Nanobody variants against the cyanophage Pam3 baseplate plug gp18

The target was cyanophage baseplate Pam3 plug gp18 domain-containing protein, with the sequence: MITISMTDANDFYESVIIDTVQFNLHFAWNDHSQSWSMDVRDSQNTDIVRGIALVPNFPLLHQYRRHAGLPGGEFVAVITSPVTGNEKIGRTDFITGKASMVYIPEAELNDIMASTV

The starting nanobody, numbered sequentially rather than by an antibody scheme, was: ELQLVESGGGLVQAGGSLTVSCAASGFSIGLFRVGWSRQAPGKERELVAAIFFRAYIDYADTVKGRFTISRDNAKNTLYLQMNSLKPEDTAMYYCAKQEPEGGGPSMYWGQGTQVTVSG

The predicted pose of the binder on its target:
């Protein structure tokens, strides 16, 4: 599990290396909808997927199935509060530590999928 | 087609134990937040336990230390082990899968299995 650094800004970029491949993540806060979104871009800053809503405790890439160029693992915005999945992540929740942005590598995801917990 | 089928409910005496099961199909339970809710007659449905990956397990305060959620991801099956059962635990128990946002409680529910604890 890899923690992704988040910045105290309404719009920012984060470069991450996943399985030796660089991805450029673009995070944006929409004041009107009061919600976060993420774009996943390749190392040349070309969009792979745009406008992924940061729904908490949910596999963010699942709906995009097999878009070419996506990493094999999963992005998750984790909240530790007792939430049934309909709470939005607030503007500062990544800064205060209420929420964390993580990437689960494909190998770790496959181990979870095969395990008993 | 997405399905959640609960089983294993029944009548048990206070202080007893029971395991309920949920067979899932149409999705992998290892990828999603899944859990158990319960509803007693005339009461609101309440979350009992939820599990997401390995690290994120939540219990209602009323069942901590007595109930254990688990799953077998290879069999796509979710479990709730209930120990030290009390008459207050009498309810319909529902398996649930978290759905993507939508405001309010956006959960897919099974049909439920009745657990009755006699005292």
């Amino acid at each position: 599990m890899i923690t992704i650094s988040m910045t105290d800004a309404n719009d920012f970029y984060e470069s991450v290396i996943i399985d030796t491949v660089q991805f450029n993540l673009h995070f944006a806060w929409n004041d009107h909808s009061q919600s976060w979104s993420m774009d996943v871009r390749d190392s040349q800053n070309t969009d792979i997927v745009r406008g992924i809503a940061l729904v908490p405790n949910f596999p963010l890439l699942h709906q995009y199935r097999r878009h070419a160029g996506l990493p094999g693992g999963e992005f998750v915005a984790v909240i530790t509060s007792p939430v049934t999945g309909n709470e939005k992540i607030g503007r500062t929740d990544f800064i205060t530590g209420k929420a964390s942005m993580v990437y689960i590598p494909e190998a770790e995801l496959n181990d979870i999928m095969a395990s008993t917990v | 087609e997405l399905q959640l089928v609960e089983s294993g409910g029944g009548l048990v005496q206070a202080g007893g134990s029971l395991t309920v099961s949920c067979a899932a199909s149409g999705f992998s339970i290892g990828l999603f937040r899944v859990g158990w809710s319960r509803q007693a007659p005339g009461k609101e449905r309440e979350l009992v336990a939820a599990i997401f990956f390995r690290a994120y397990i939540d219990y209602a305060d009323t069942v901590k230390g007595r109930f254990t959620i688990s799953r077998d991801n290879a069999k796509n099956t979710l479990y709730l082990q209930m120990n030290s059962l009390k008459p207050e635990d009498t309810a319909m128990y529902y398996c649930a899968k978290q759905e993507p946002e939508g405001g309010g409680p956006s959960m897919y529910w099974g049909q439920g299995t009745q657990v009755t604890v006699s005292g």

All structures and binding changes described here were predicted computationally, not observed in an experiment.

In this binder, F52S in CDR2 sharply reduced predicted binding. The phenylalanine had rested against the target's N57, F58 and V76, and with serine there the complex could no longer be modelled reliably. A small hydroxyl side chain presumably could not replace an aromatic ring on that largely nonpolar patch. The starting design was kept.

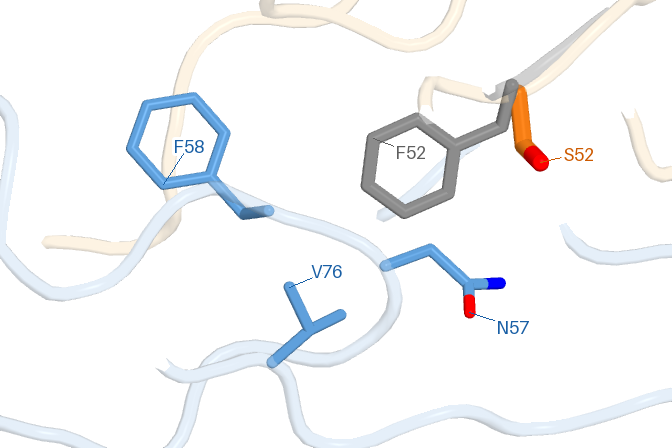
F52S laid onto the earlier pose, with the old side chain gray, the new one orange, and target N57, F58 and V76 blue. These views use one predicted model apiece and draw its polar contacts as dashes; only those that persist from model to model count as bonds in the text.

Adding F53L, next along CDR2, was predicted to make binding tighter. Phenylalanine had touched target V76, I104, L109 and I112, whereas leucine kept only I104 and I112, and the binder's framework N73 gained a hydrogen bond to the backbone of target S115. The smaller side chain may have let the binder settle more comfortably against this strand and helix. This became the best design so far.

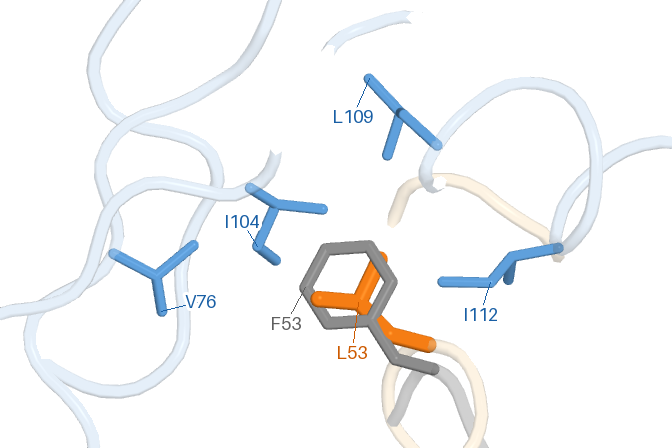
F53L beside target V76, I104, L109 and I112.

With R54A in CDR2, the modelled binder held the target about as firmly. Alanine still touched target I112 but lacked the arginine's hydrogen bond to the backbone of target D111, and binder R33 lost its bond to the backbone of target V83. The long, charged side chain seemed dispensable, though the change was not kept.

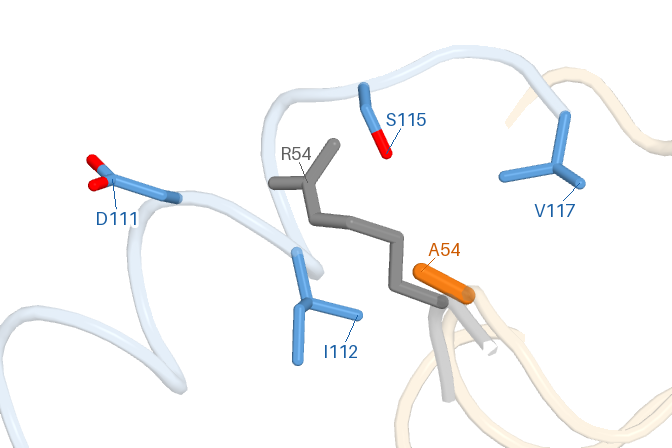
R54A with target D111, I112, S115 and V117.

With L31H and F32L in CDR1 and L53V in CDR2, predicted binding was far weaker than for the best design so far. Binder L31 and F32 had covered target P59 and H62, with F32 also reaching target F58, while binder L53 lay on target I104 and I112. The variant had no dependable placement. Disturbing both hydrophobic patches may have been too much, but no single change could be blamed.

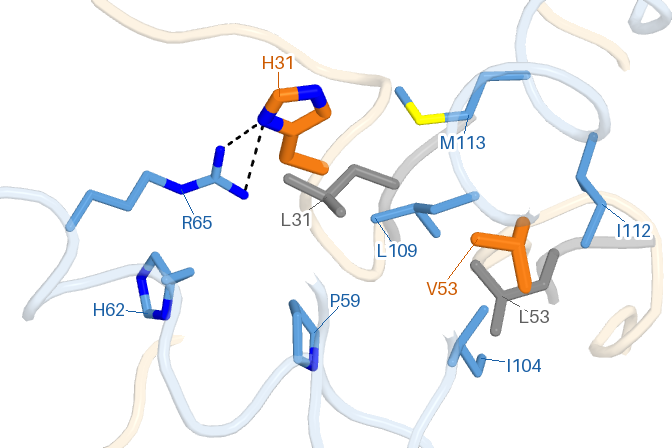
L31H and L53V among target residues including P59, H62, I104 and I112.

The design combining L31Q, I51V and G103L showed essentially unchanged computed binding. Binder residue 31 moved from target P59 and H62 to M113, the shorter valine in CDR2 only grazed target V117, and the new CDR3 leucine reached target S33. Binder R33 and D58 lost contacts with target V83 and P82, respectively. Gains and losses may have cancelled, and the design was set aside.

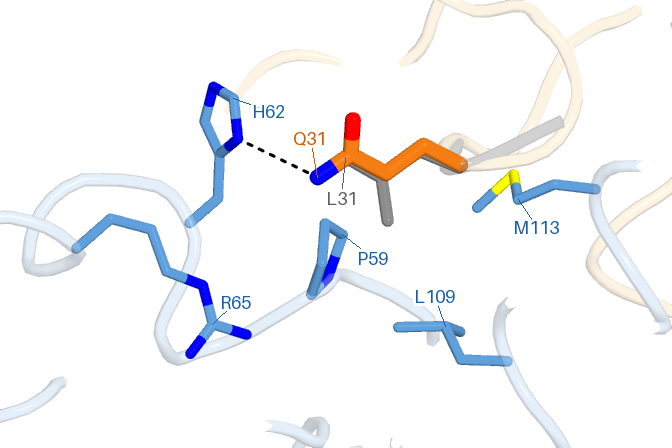
L31Q with target P59, H62, R65, L109 and M113.

P105L, in CDR3, did not appreciably move predicted binding. Proline had sat against target P56 and N86, while leucine found no lasting partner. Those contacts apparently mattered little in this design, and proline stayed.

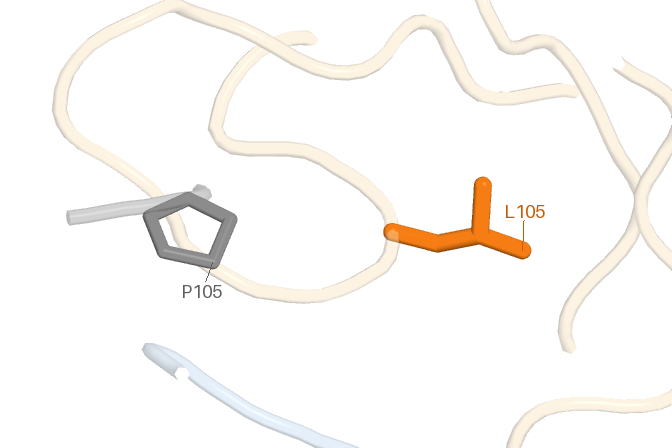
P105L, with the old binder laid onto the new pose and no target residue near enough to draw.

In this binder, Y56K in CDR2 reduced modelled binding. Tyrosine had lain against target V78; lysine met target T80 instead, and binder P105 lost touch with target N86. A broad ring probably suited the exposed valine better than a flexible, charged chain did.

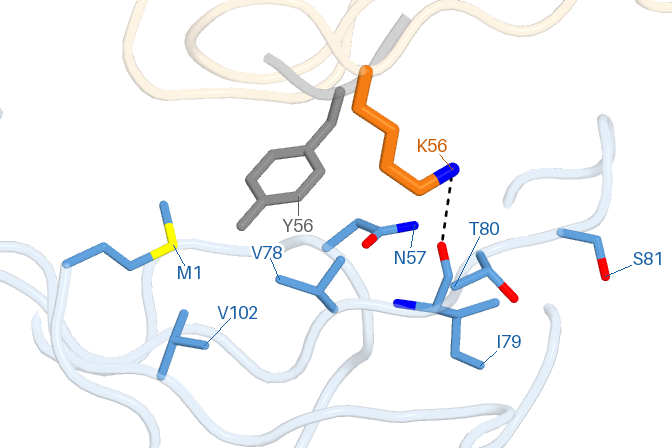
Y56K near target residues including M1, V78 and T80.

Adding P100V to CDR3 tightened predicted binding. Proline had touched only target F58, while valine reached both V55 and F58, plausibly covering more of that hydrophobic loop surface. Binder Q98 also switched its hydrogen bond from the backbone of target P56 to that of G85, suggesting some adjustment of CDR3. The change was carried forward alongside F53L.

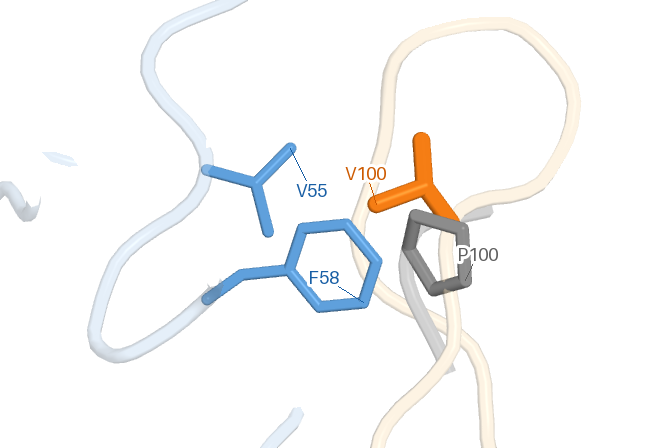
P100V against target V55 and F58.

With P105N, the binder was predicted to hold the target less firmly. In the best design so far, this proline lay against target V55 and N86. Asparagine traded that packing for a hydrogen bond to the backbone of target E87, and binder Q98 returned from target G85 to P56. The new polar contact apparently did not repay the loss of the ring's packing or rigidity.

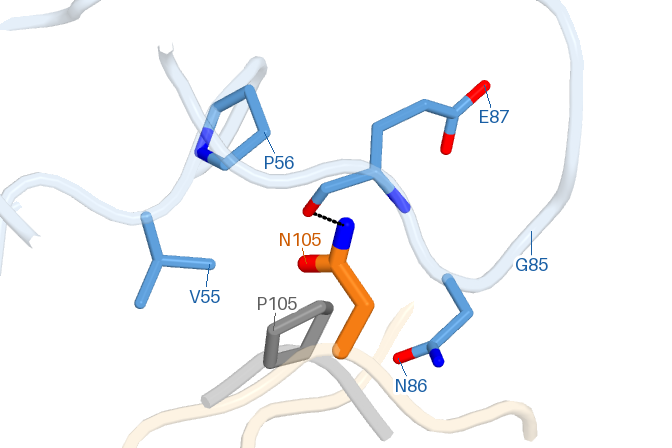
P105N with target V55, P56, G85, N86 and E87.

With R54F in place, computed binding was far weaker than for the best design so far. Either side chain touched target I112, but binder I51 came away from target V117 and binder Q98 lost its bond to target G85, although binder N73 gained a backbone bond with target S115. A rigid ring beside the target helix may have displaced the binder, but the local contact alone did not explain so large a drop.

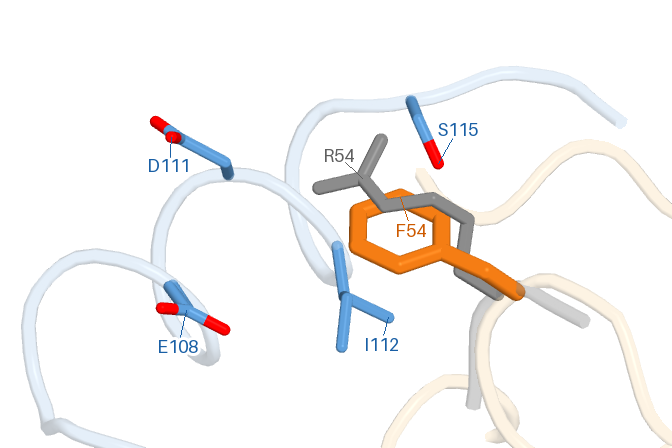
R54F beside target E108, D111, I112 and S115.

The design with S28Y in CDR1 and Q98N and G104F in CDR3 showed about the same predicted binding. Serine had brushed target M113, whereas tyrosine made no steady contact, and the new phenylalanine only skimmed target V55 and K88. Binder residue 98 gave up its contacts with target F58 and G85 for a hydrogen bond to the backbone of target N57. Neither added ring found much to cover, and none of these changes was kept.

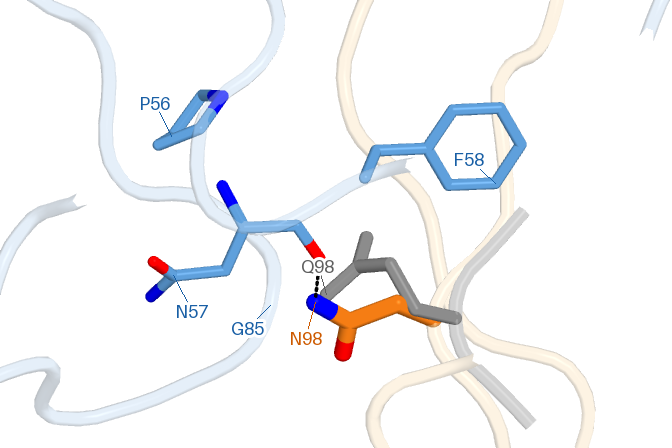
Q98N with target P56, N57, F58 and G85.

D58S, in CDR2, left modelled binding about where it was. Aspartate had lightly touched target P82 and V83, and serine grazed only V83, while the binder's framework L47 came against target V83 and T84. The position looked peripheral, and aspartate was retained.

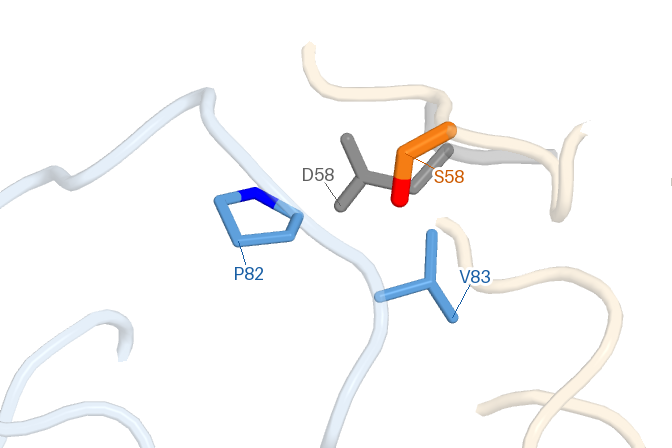
D58S near target P82 and V83.

In this binder, now carrying V100, P105L reduced predicted binding. Leucine met target V55, P56 and G85 where proline had met V55 and N86, and binder Q98 exchanged its bond to the target's G85 backbone for bonds to P56 and N57. The same change had been neutral before P100V, which suggested that the adjusted CDR3 depended more on its remaining proline.

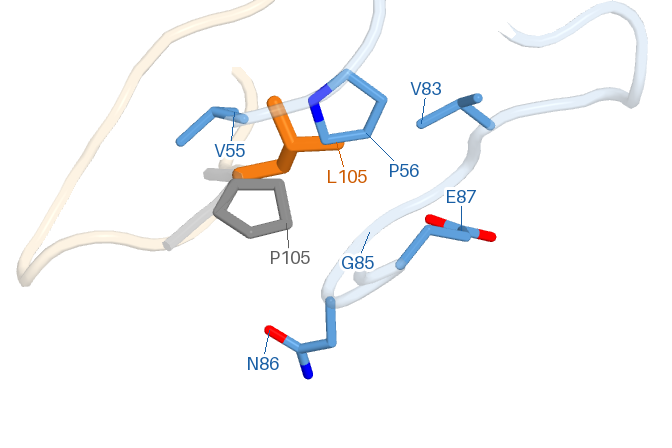
P105L among target residues including V55, P56, G85 and N86.

Adding S28T, R54A and E99D together was predicted to make binding tighter. In CDR1, threonine settled onto target M113, which serine had only brushed. Alanine kept the contact with target I112, and the CDR3 aspartate grazed target V55 as well as F58. Binder Y56 also gained contact with target M1. R54A alone had been neutral in an earlier background, but the gain could not be assigned to any one change. All three entered the best design so far.

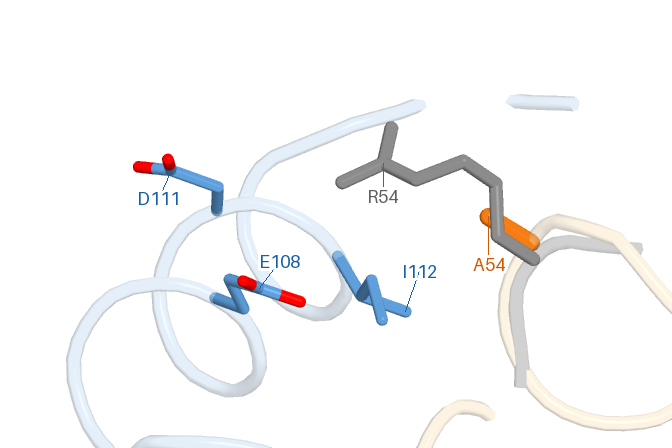
R54A beside target E108, D111 and I112.

With M107F in CDR3, the modelled binder held the target much less firmly. Both side chains lay against target G85, yet binder Q98 shifted its bond from target G85 to P56, and binder L53 and Y56 lost target I104 and M1, respectively. The stiff ring may have nudged the whole binder where flexible methionine had fitted.

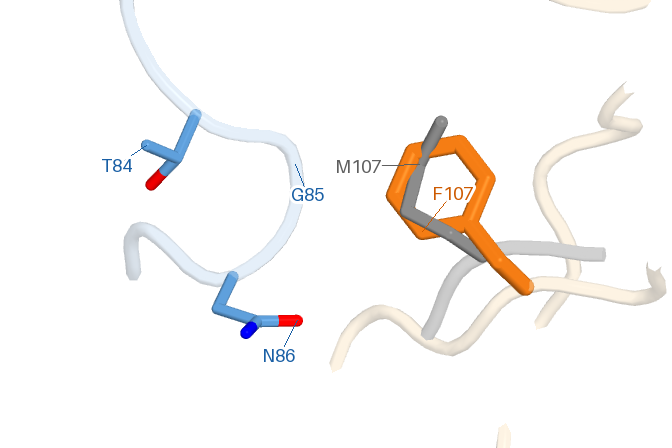
M107F with target T84, G85 and N86.

With F32P in place in CDR1, predicted binding was weaker than for the best design so far. Proline kept target F58 but no longer reached P59 or H62. A new backbone bond between binder R33 and target N57, and extra packing by binder Q98, evidently did not make up for the ring's coverage.

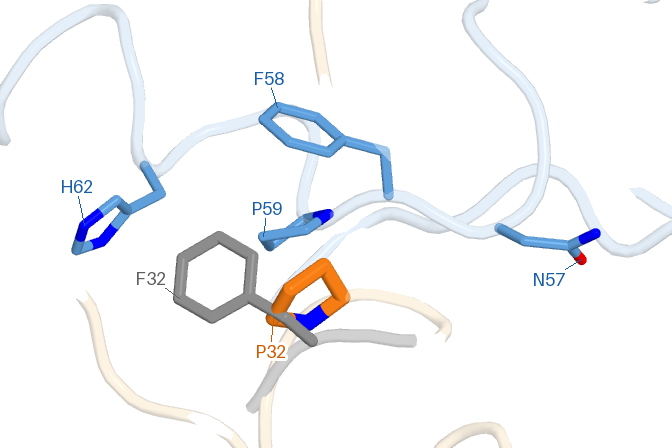
F32P with target N57, F58, P59 and H62.

The M107S design showed poorer computed binding. Serine hydrogen-bonded to target N86 but gave up methionine's packing against target G85. Binder N73, Q98 and P105 also lost packing against target M113, G85 and V55, respectively. Taken with M107F, this suggested a need for a side chain that was nonpolar, long and pliable.

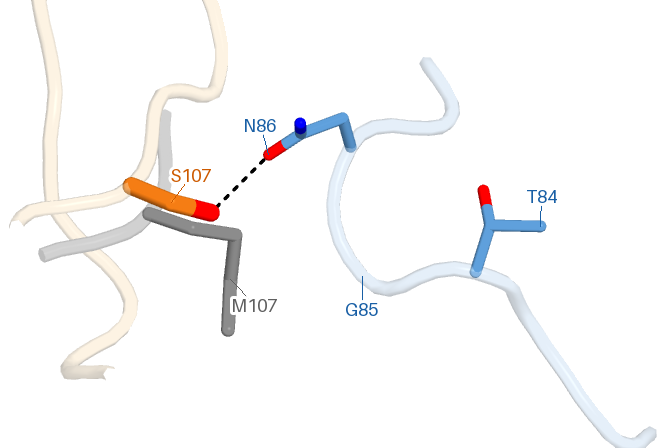
M107S with target T84, G85 and N86.

L31I, A55R and S106Y, one in each CDR, together impaired predicted binding. Binder residue 31 moved from target P59 to M113, and tyrosine lost serine's light touch on target G85 and N86. Arginine reached target M1 and formed a salt bridge with target E108, where alanine had had no steady partner. Meanwhile, binder A54 slid from target I112 to V117, binder Y56 lost target M1, and binder Q98 switched from target G85 to P56. The salt bridge did not rescue the combination, and the individual effects remained unresolved.

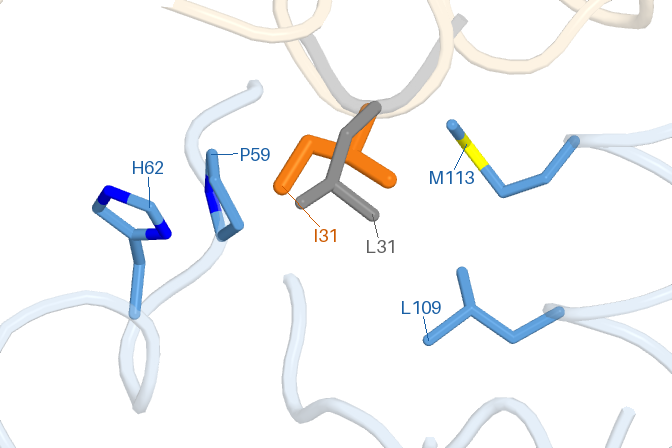
L31I with target P59, H62, L109 and M113.

The best design overall carried S28T, F53L, R54A, E99D and P100V. It was predicted to bind far better than the start, through a confidently modelled interface, and its sequence was: ELQLVESGGGLVQAGGSLTVSCAASGFTIGLFRVGWSRQAPGKERELVAAIFLAAYIDYADTVKGRFTISRDNAKNTLYLQMNSLKPEDTAMYYCAKQDVEGGGPSMYWGQGTQVTVSG

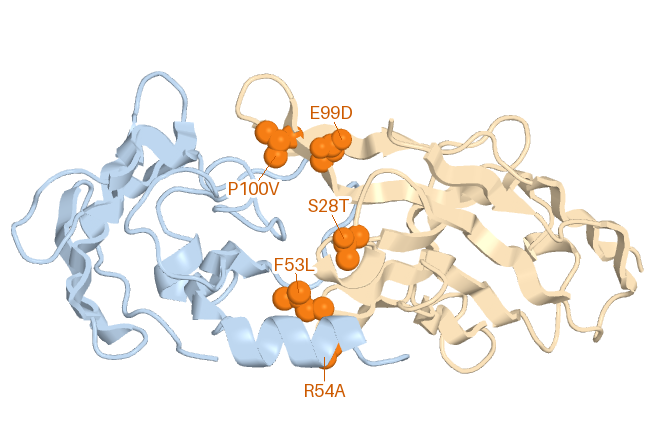
The whole final complex, with the target pale blue, the binder pale orange and the side chains that differ from the start as orange spheres.

The predictions favored a binder that covered the target's V55 to H62 loop with hydrophobic side chains: aromatic rings at binder positions 32 and 52, and valine at 100. Along the target's strands and helix, they preferred binder Y56 on target V78, and leucine over phenylalanine at binder 53 against target I104. Alanine sufficed at binder 54, while T28 and D99 were supported only in combination with it. The binder's framework R71 and N73 added hydrogen bonds to the backbone near the target's C terminus, though neither was varied.

At the target's G85 loop, the predictions favored binder M107 and, once V100 was present, P105. The bond from binder Q98 to target G85 disappeared in several weaker designs, but also in a neutral one, so it did not appear essential. The changes to avoid were phenylalanine at binder 54 or 107, loss of the aromatic ring at 32, 52 or 56, and trading fitted nonpolar packing at 105 or 107 for a new hydrogen bond.